Researcher: How can a binder cover a long strip of greasy side chains while also suiting the charges along its edges? That is the problem posed by this mostly helical site on UPF0122 protein DCY75_04175, from Eubacteriales.

The target sequence is MVVCVKKKTLHLLGGAGMEKNIRLTLLYDQYSELLSEKKQRVFELYYHEDLSLAEISEPTKTTRQGVRDLLARTADELLRYEEALGLLEKSCIRQDSAAKIKEILQDNPSMLKKIEPLLNELI

The starting design, a 79-residue minibinder, is MKEQLKKLKKFYKRHKKQMKAMDKIYDRILKEIEEVLSAENPPRYKEFKKKVKKYRKRGSKGRSKKLFKILEEEEKEEQ

In silico complex, binder last:
């Protein structure tokens, strides 16, 4: 399940640092296959596994500064893919549409039950 | 670079196919709702159609040019 995090919701989650990390993780879900294998591995070790730069350096055969540089370039690459393709934005729009459909149909549970599998395919 | 361009083209092609599939899902949703609401609650059906239409209006103009720019920028960074 992809969770769309709106700009307002990100602010309520405690500031720019958490907002940036959450957004980068969502972008990674969309674009990871476009990244080199090394960028994928470094990203996952840092953001998913919470390893330090030193702990990432050995298995990736990269210096700590090299890991930091790769993470920065990977973040920039993900942002540029989103600027060009907008897949995360489109996913958010689909989730908003599904929520509106459920809201409109909330007093018709038999139709909502009929449509819900289609809504799940949409998001 | 040649392999990166190939990956981007394959990814873009799959994205276009997925958008086409999403349009079909929207059409099925509209059809199911129309069969029930258009006779019983036309204002809700009209409101629903407006929201679904917004989703479809995302244009794809210039996206292939943006993909080429990304390739050029990534090539520079790797050098």
């Amino acid at each position: 399940m992809v969770v769309c995090v709106k700009k307002k919701t990100l602010h309520l989650l405690g500031g720019a640092g958490m907002e940036k990390n959450i957004r980068l993780t969502l972008l990674y879900d969309q674009y990871s296959e476009l990244l080199s294998e090394k960028k994928q591995r470094v990203f996952e070790l840092y953001y998913h596994e919470d390893l330090s730069l030193a702990e990432i350096s050995e298995p990736t055969k990269t210096t700590r500064q090299g890991v930091r540089d790769l993470l920065a370039r990977t973040a920039d690459e993900l942002l540029r893919y989103e600027e060009a393709l907008g897949l995360l934005e489109k996913s958010c729009i689909r989730q908003d549409s599904a929520a509106k459909i459920k809201e409109i149909l909330q007093d018709n549970p038999s139709m909502l039950k009929k449509i819900e599998p289609l809504l799940n395919e949409l998001i | 670079m040649k392999e990166q361009l190939k990956k981007l083209k394959k990814f873009y092609k799959r994205h276009k196919k997925q958008m086409k599939a999403m349009d079909k899902i929207y059409d099925r949703i509209l059809k199911e709702i129309e069969e029930v609401l258009s006779a019983e609650n036309p204002p809700r059906y009209k409101e629903f159609k407006k929201k679904v239409k917004k989703y479809r209006k995302r244009g794809s103009k210039g996206r292939s040019k943006k993909l080429f720019k990304i390739l050029e920028e990534e090539e520079k960074e790797e050098q």

Modeller: Every structure and binding effect here is computed, not measured. The binder has three helices. Helix 1 runs from target Leu34 and Leu85 to target Met111, Ile115 and Leu118. Helix 2 lies along target Ile93, Ile101 and Ile104, and helix 3 faces target Arg80 and Tyr81.

Researcher: What does R28K do in helix 1?

Modeller: It comes out level in the prediction, so the starting sequence remains the working design. Arginine and lysine both rest against target Leu118, which suggests that either long side chain can provide this contact.

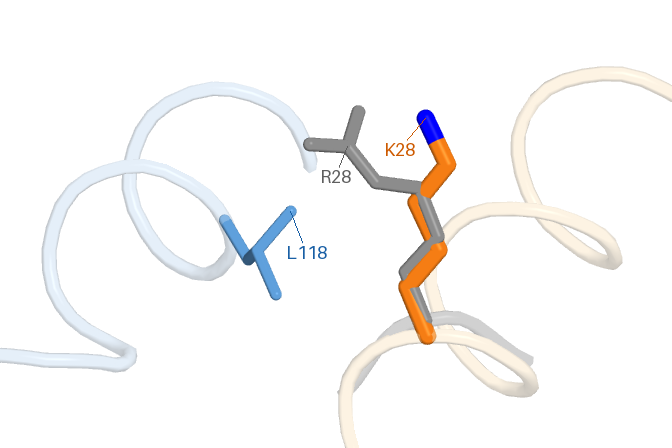
R28K beside target Leu118, with the old side chain gray, the new one orange and target residues blue. Each close-up shows one of several predicted models, with close polar atoms joined by dashes; the description keeps to bonds found in a majority of the models.

Researcher: And Q4K, near the start of that helix?

Modeller: This variant comes out ahead in the prediction and becomes the working design. Binder Gln4 only grazes target Leu34, Glu77 and Tyr81, whereas lysine forms a salt bridge with that glutamate. The charge pairing plausibly explains the gain, even though binder His15 loses its hydrogen bond to target Lys90.

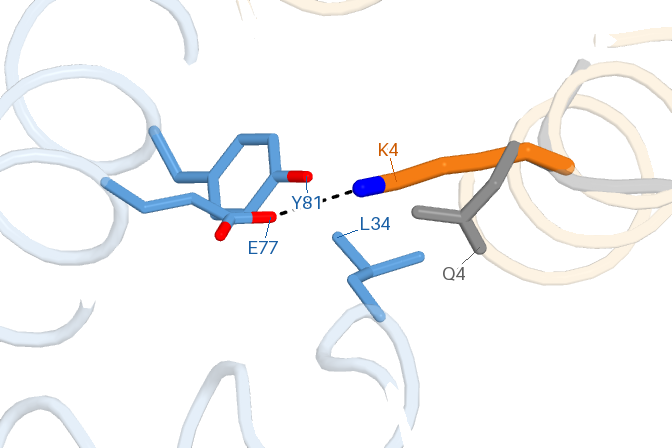
Q4K with target Leu34, Glu77 and Tyr81.

Researcher: What about I25Y, S60Q and E74N, one in each helix?

Modeller: The prediction puts them far behind, and they are dropped. Beforehand, binder Ile25 sits against target Leu118, Glu121 and Leu122, binder Ser60 skims target Lys90, and binder Glu74 pairs with target Lys39 and Arg80. The variant cannot be placed reliably on the target, so its contacts are unknown and no single substitution can be blamed.

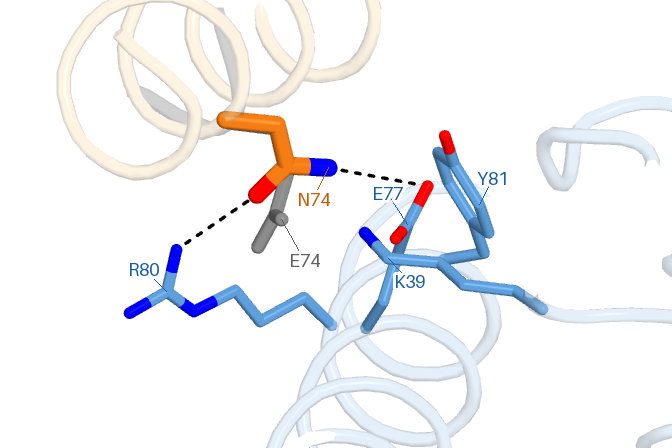
E74N with target Lys39, Glu77, Arg80 and Tyr81.

Researcher: How does F11Y fare in helix 1?

Modeller: It falls far behind in the prediction, so phenylalanine stays. Binder Phe11 nestles among target Tyr31, Glu33, Leu34, Leu85 and Leu87. Tyrosine adds only a hydroxyl, but this largely nonpolar pocket may offer it neither room nor a hydrogen-bonding partner. That is an inference, since the variant has no dependable bound structure.

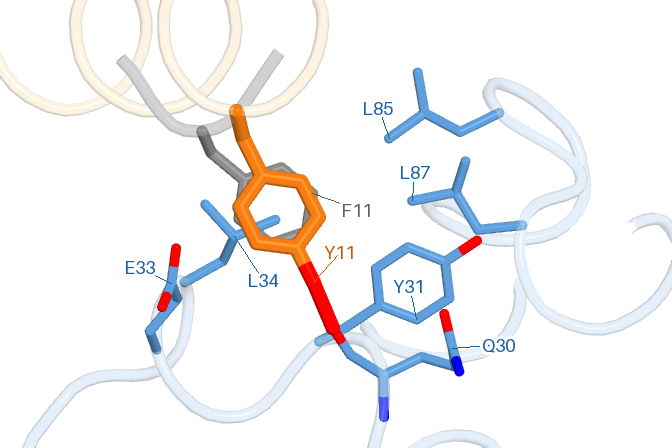
F11Y among target Tyr31, Glu33, Leu34, Leu85 and Leu87.

Researcher: Suppose I25Y comes with R44Y and F48E in helix 2, plus K61W in the following loop?

Modeller: That variant comes out far behind in the prediction and is discarded. Its placement is too uncertain to read. In the working design, binder Arg44 pairs with target Asp107, binder Phe48 covers target Ile101 and Ile104, and binder Lys61 has a backbone hydrogen bond with target Lys90. Placing a carboxylate against isoleucines could be costly. Both variants carrying Tyr25 fare badly, though neither isolates it.

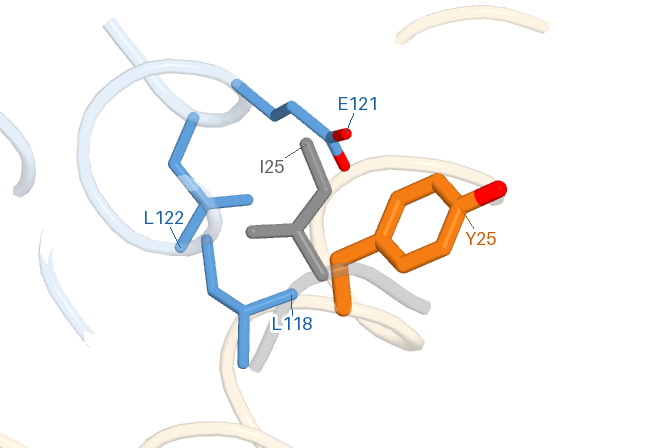
I25Y with target Leu118, Glu121 and Leu122.

Researcher: What happens with K51L in helix 2?

Modeller: It moves ahead in the prediction and is carried forward. Binder Lys51 hardly reaches target Ile104, while leucine settles against both Ile104 and Lys100 of the target. Extra nonpolar contact seems to outweigh the salt bridges that helix 3 loses to target Arg80 and Glu83.

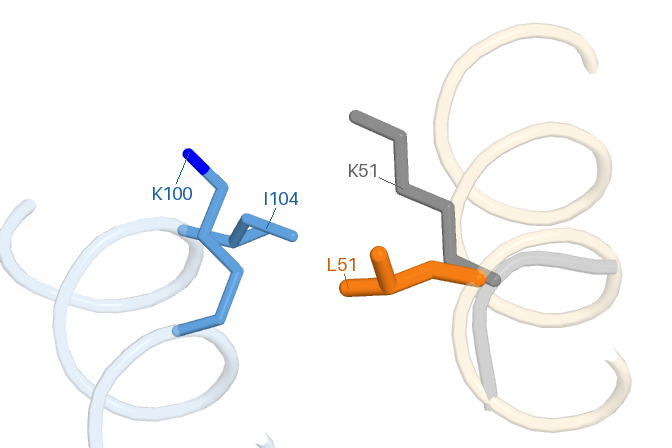
K51L beside target Lys100 and Ile104.

Researcher: How about F11I, M22I and E32L together in helix 1?

Modeller: They come out behind in the prediction and are not kept. Binder Ile11 retains target Glu33 and Leu34 but loses Tyr31, Leu85 and Leu87. Binder Ile22 no longer reaches target Leu122, and binder Leu32 trades a salt bridge with target Lys114 for broader packing. An underfilled pocket at binder position 11 is a reasonable suspect, but the effects cannot be separated.

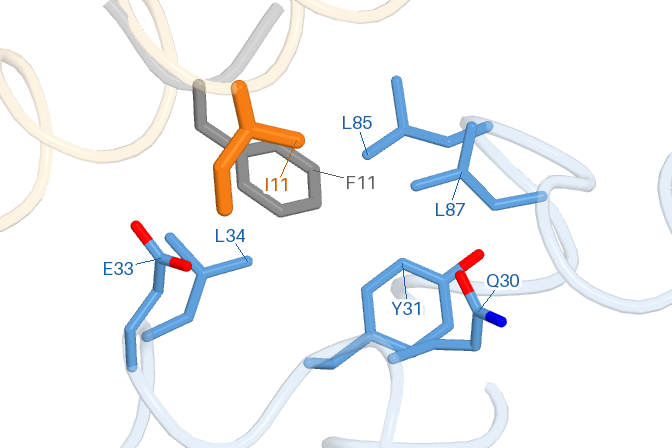
F11I among target Tyr31, Glu33, Leu34, Leu85 and Leu87.

Researcher: K66E reverses a charge in helix 3. What follows?

Modeller: The prediction is essentially unchanged, and lysine stays. Either side chain leans on target Ala84, which has no charge to favor one over the other. Salt bridges appear elsewhere without a clear benefit.

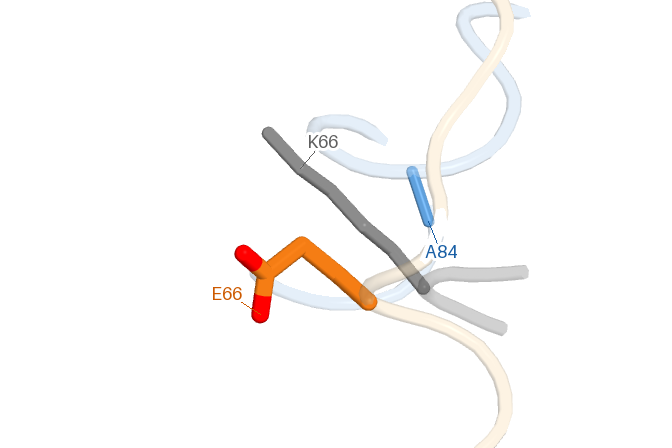
K66E beside target Ala84.

Researcher: And L71I, further along that helix?

Modeller: It finishes level in the prediction and is not adopted. Binder Leu71 touches target Tyr81, while isoleucine makes no consistent contact, so this bit of packing appears dispensable.

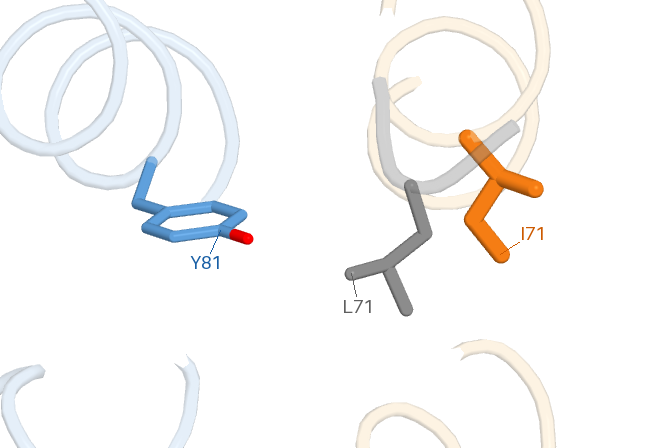
L71I beside target Tyr81.

Researcher: What of H15S in helix 1, F48L and G59A in helix 2, and R63Q in the loop?

Modeller: Together they come out ahead in the prediction, and all enter the working design. Binder Ser15 keeps histidine's contact with target Leu87. At binder position 48, packing shifts from target Ile101 to Ile104 and Leu105, while binder Ala59, like the glycine, only brushes the target. Binder Gln63 stays on target Ala84 but gives up a hydrogen bond to the backbone of target Glu83. Binder Leu37 and Val52 also gain contact with target Met111 and Ile101, respectively. The hydrophobic surfaces may mesh better, though no substitution earns the credit alone.

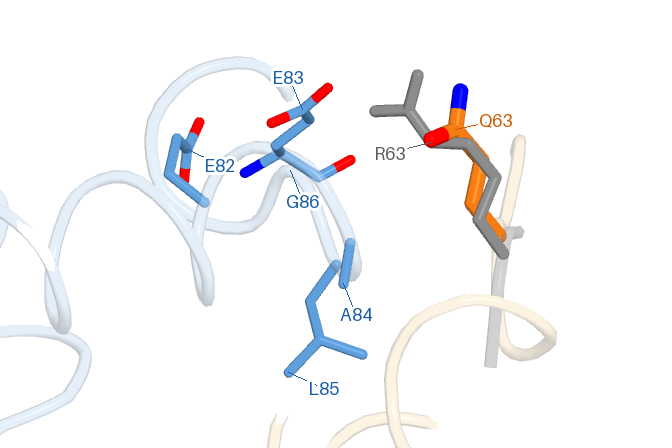
R63Q with target Glu83, Ala84 and Leu85.

Researcher: What does shortening a helix 1 side chain with M22A do?

Modeller: The variant is about even in the prediction, so methionine remains. Binder Met22 lies against target Arg94 and Leu122, which alanine scarcely reaches. Those contacts apparently contribute little overall.

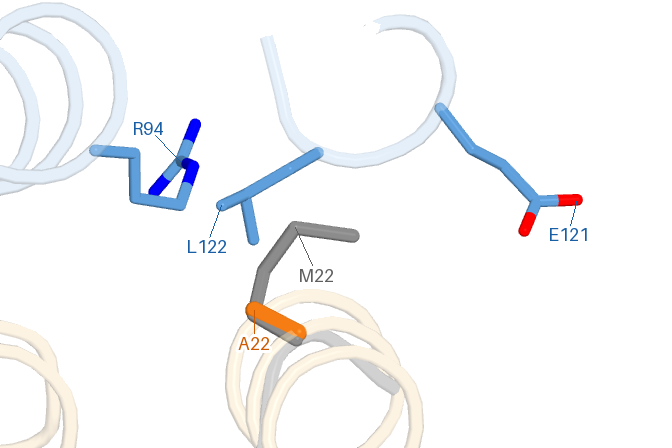
M22A with target Arg94, Glu121 and Leu122.

Researcher: And E73L in helix 3?

Modeller: It comes out level in the prediction, and glutamate is retained. A salt bridge to target Arg80 gives way to leucine packing against the same residue. Arginine has a hydrocarbon stem as well as a charged tip, which may let it accept either partner.

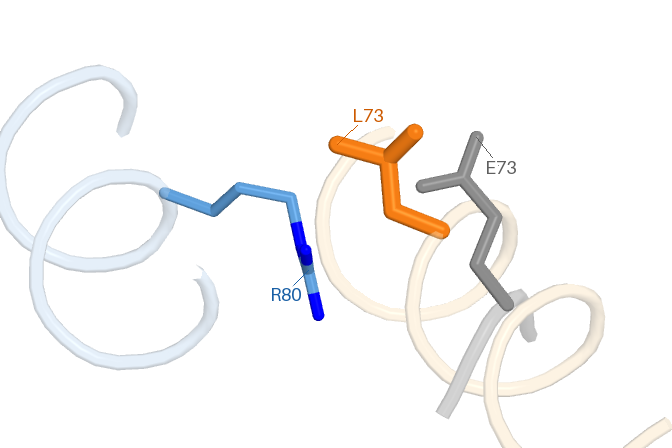
E73L beside target Arg80.

Researcher: How does its neighbor E74N do alone?

Modeller: It ties in the prediction, leaving the working design as it is. Binder Asn74 loses the salt bridges to target Lys39 and Arg80, but hydrogen-bonds to that arginine and removes a negative charge near target Glu77. These effects may cancel. This points toward I25Y or S60Q in the earlier setback, although the surrounding sequence now differs.

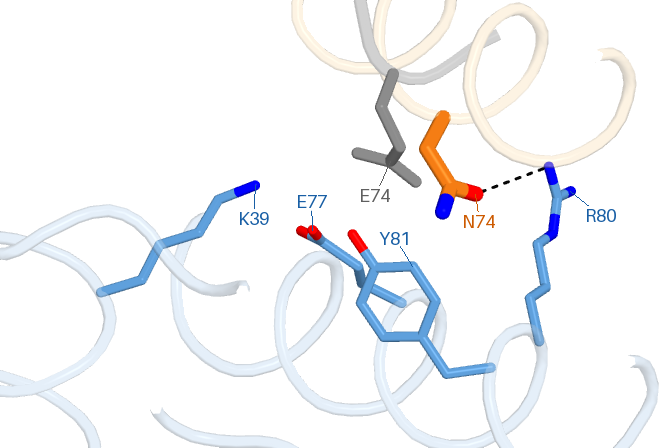
E74N with target Lys39, Glu77, Arg80 and Tyr81.

Researcher: What about I25V and I33F in helix 1, with E77K in helix 3?

Modeller: The prediction places this variant ahead, and it becomes the working design. Binder Val25, though smaller, keeps target Leu118, Glu121 and Leu122. Where binder Ile33 makes only glancing contact, phenylalanine presses against target Ile101, Met111 and Ile115. Binder Lys77 replaces a scarcely engaged glutamate and puts a positive charge near target Arg80, which looks unhelpful. Fuller coverage by the ring is a plausible source of the gain, but it is not tested alone.

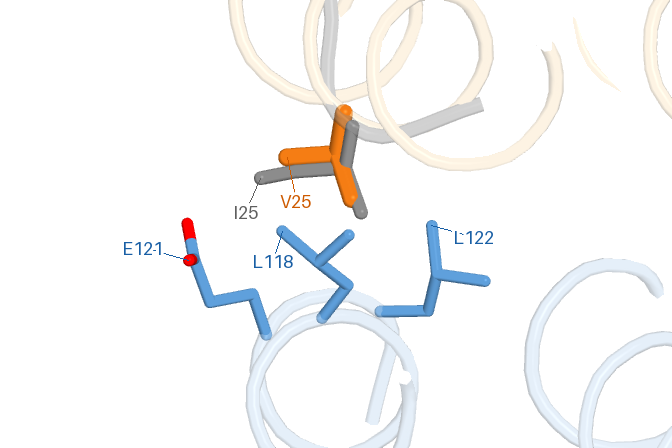
I25V with target Leu118, Glu121 and Leu122.

Researcher: How do L8W and M22K in helix 1 fare with E73W in helix 3?

Modeller: They come out level in the prediction and are left aside. Binder Trp8 spreads over target Leu34, Tyr81 and Leu85, where leucine makes little contact. Binder Lys22 keeps methionine's packing and hydrogen-bonds to the backbone of target Glu121 and Leu122, but brings its charge close to target Arg94. Binder Trp73 swaps the salt bridge with target Arg80 for packing. Gains and costs may offset each other.

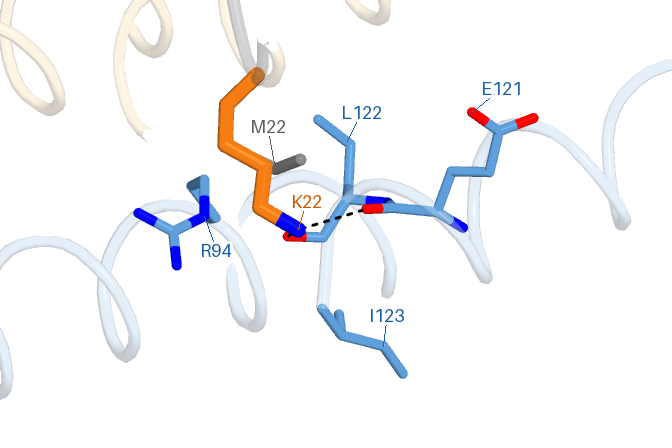
M22K with target Arg94, Glu121 and Leu122.

Researcher: And Q63W in the loop?

Modeller: It lands neither ahead nor behind in the prediction, so glutamine stays. A backbone-to-backbone hydrogen bond with target Ala84 is replaced by tryptophan lying against target Leu85, apparently an even exchange.

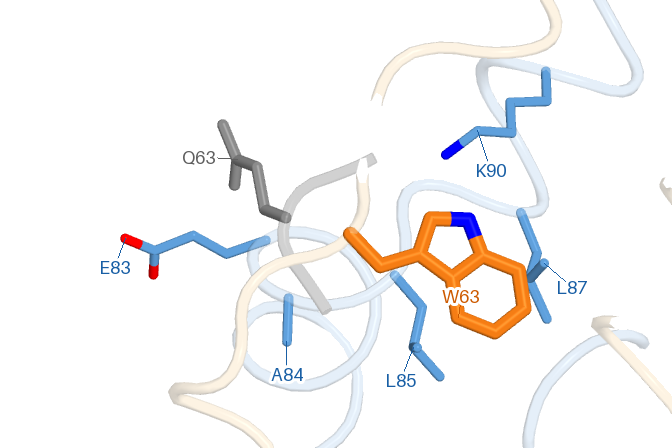
Q63W with target Ala84, Leu85 and Leu87.

Researcher: Which design is best overall?

Modeller: The one carrying Q4K, H15S, I25V, I33F, F48L, K51L, G59A, R63Q and E77K. It comes out far ahead of the start in the prediction, with a confidently modelled interface.

Its sequence is MKEKLKKLKKFYKRSKKQMKAMDKVYDRILKEFEEVLSAENPPRYKELKKLVKKYRKRASKGQSKKLFKILEEEEKKEQ

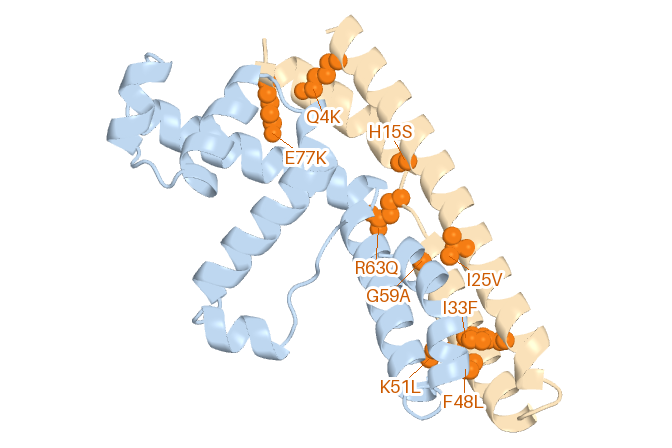
The whole final complex, with the target pale blue, the binder pale orange and side chains that differ from the start as orange spheres.

Researcher: So what does this target want from a binder?

Modeller: The predictions favor a well-fitted hydrophobic face. The clearest case is phenylalanine at binder position 11, in the pocket around target Leu34, Leu85 and Leu87. Leucine is preferred to lysine at binder position 51, near target Lys100 and Ile104. With less certainty, because they arrive in combinations, the predictions favor binder Val25 against target Leu118 and Leu122, binder Phe33 against target Ile101, Met111 and Ile115, and binder Leu48 against target Ile104 and Leu105.

At the edge, they favor binder Lys4 opposite target Glu77. Binder positions 22, 28, 63, 66, 71, 73 and 74 tolerate the single substitutions tried, so an individual contact or salt bridge need not matter much. The main thing to avoid is tyrosine at binder position 11. Isoleucine there, tyrosine at 25 and glutamate at 48 also deserve caution, though the evidence against them comes only from combined substitutions.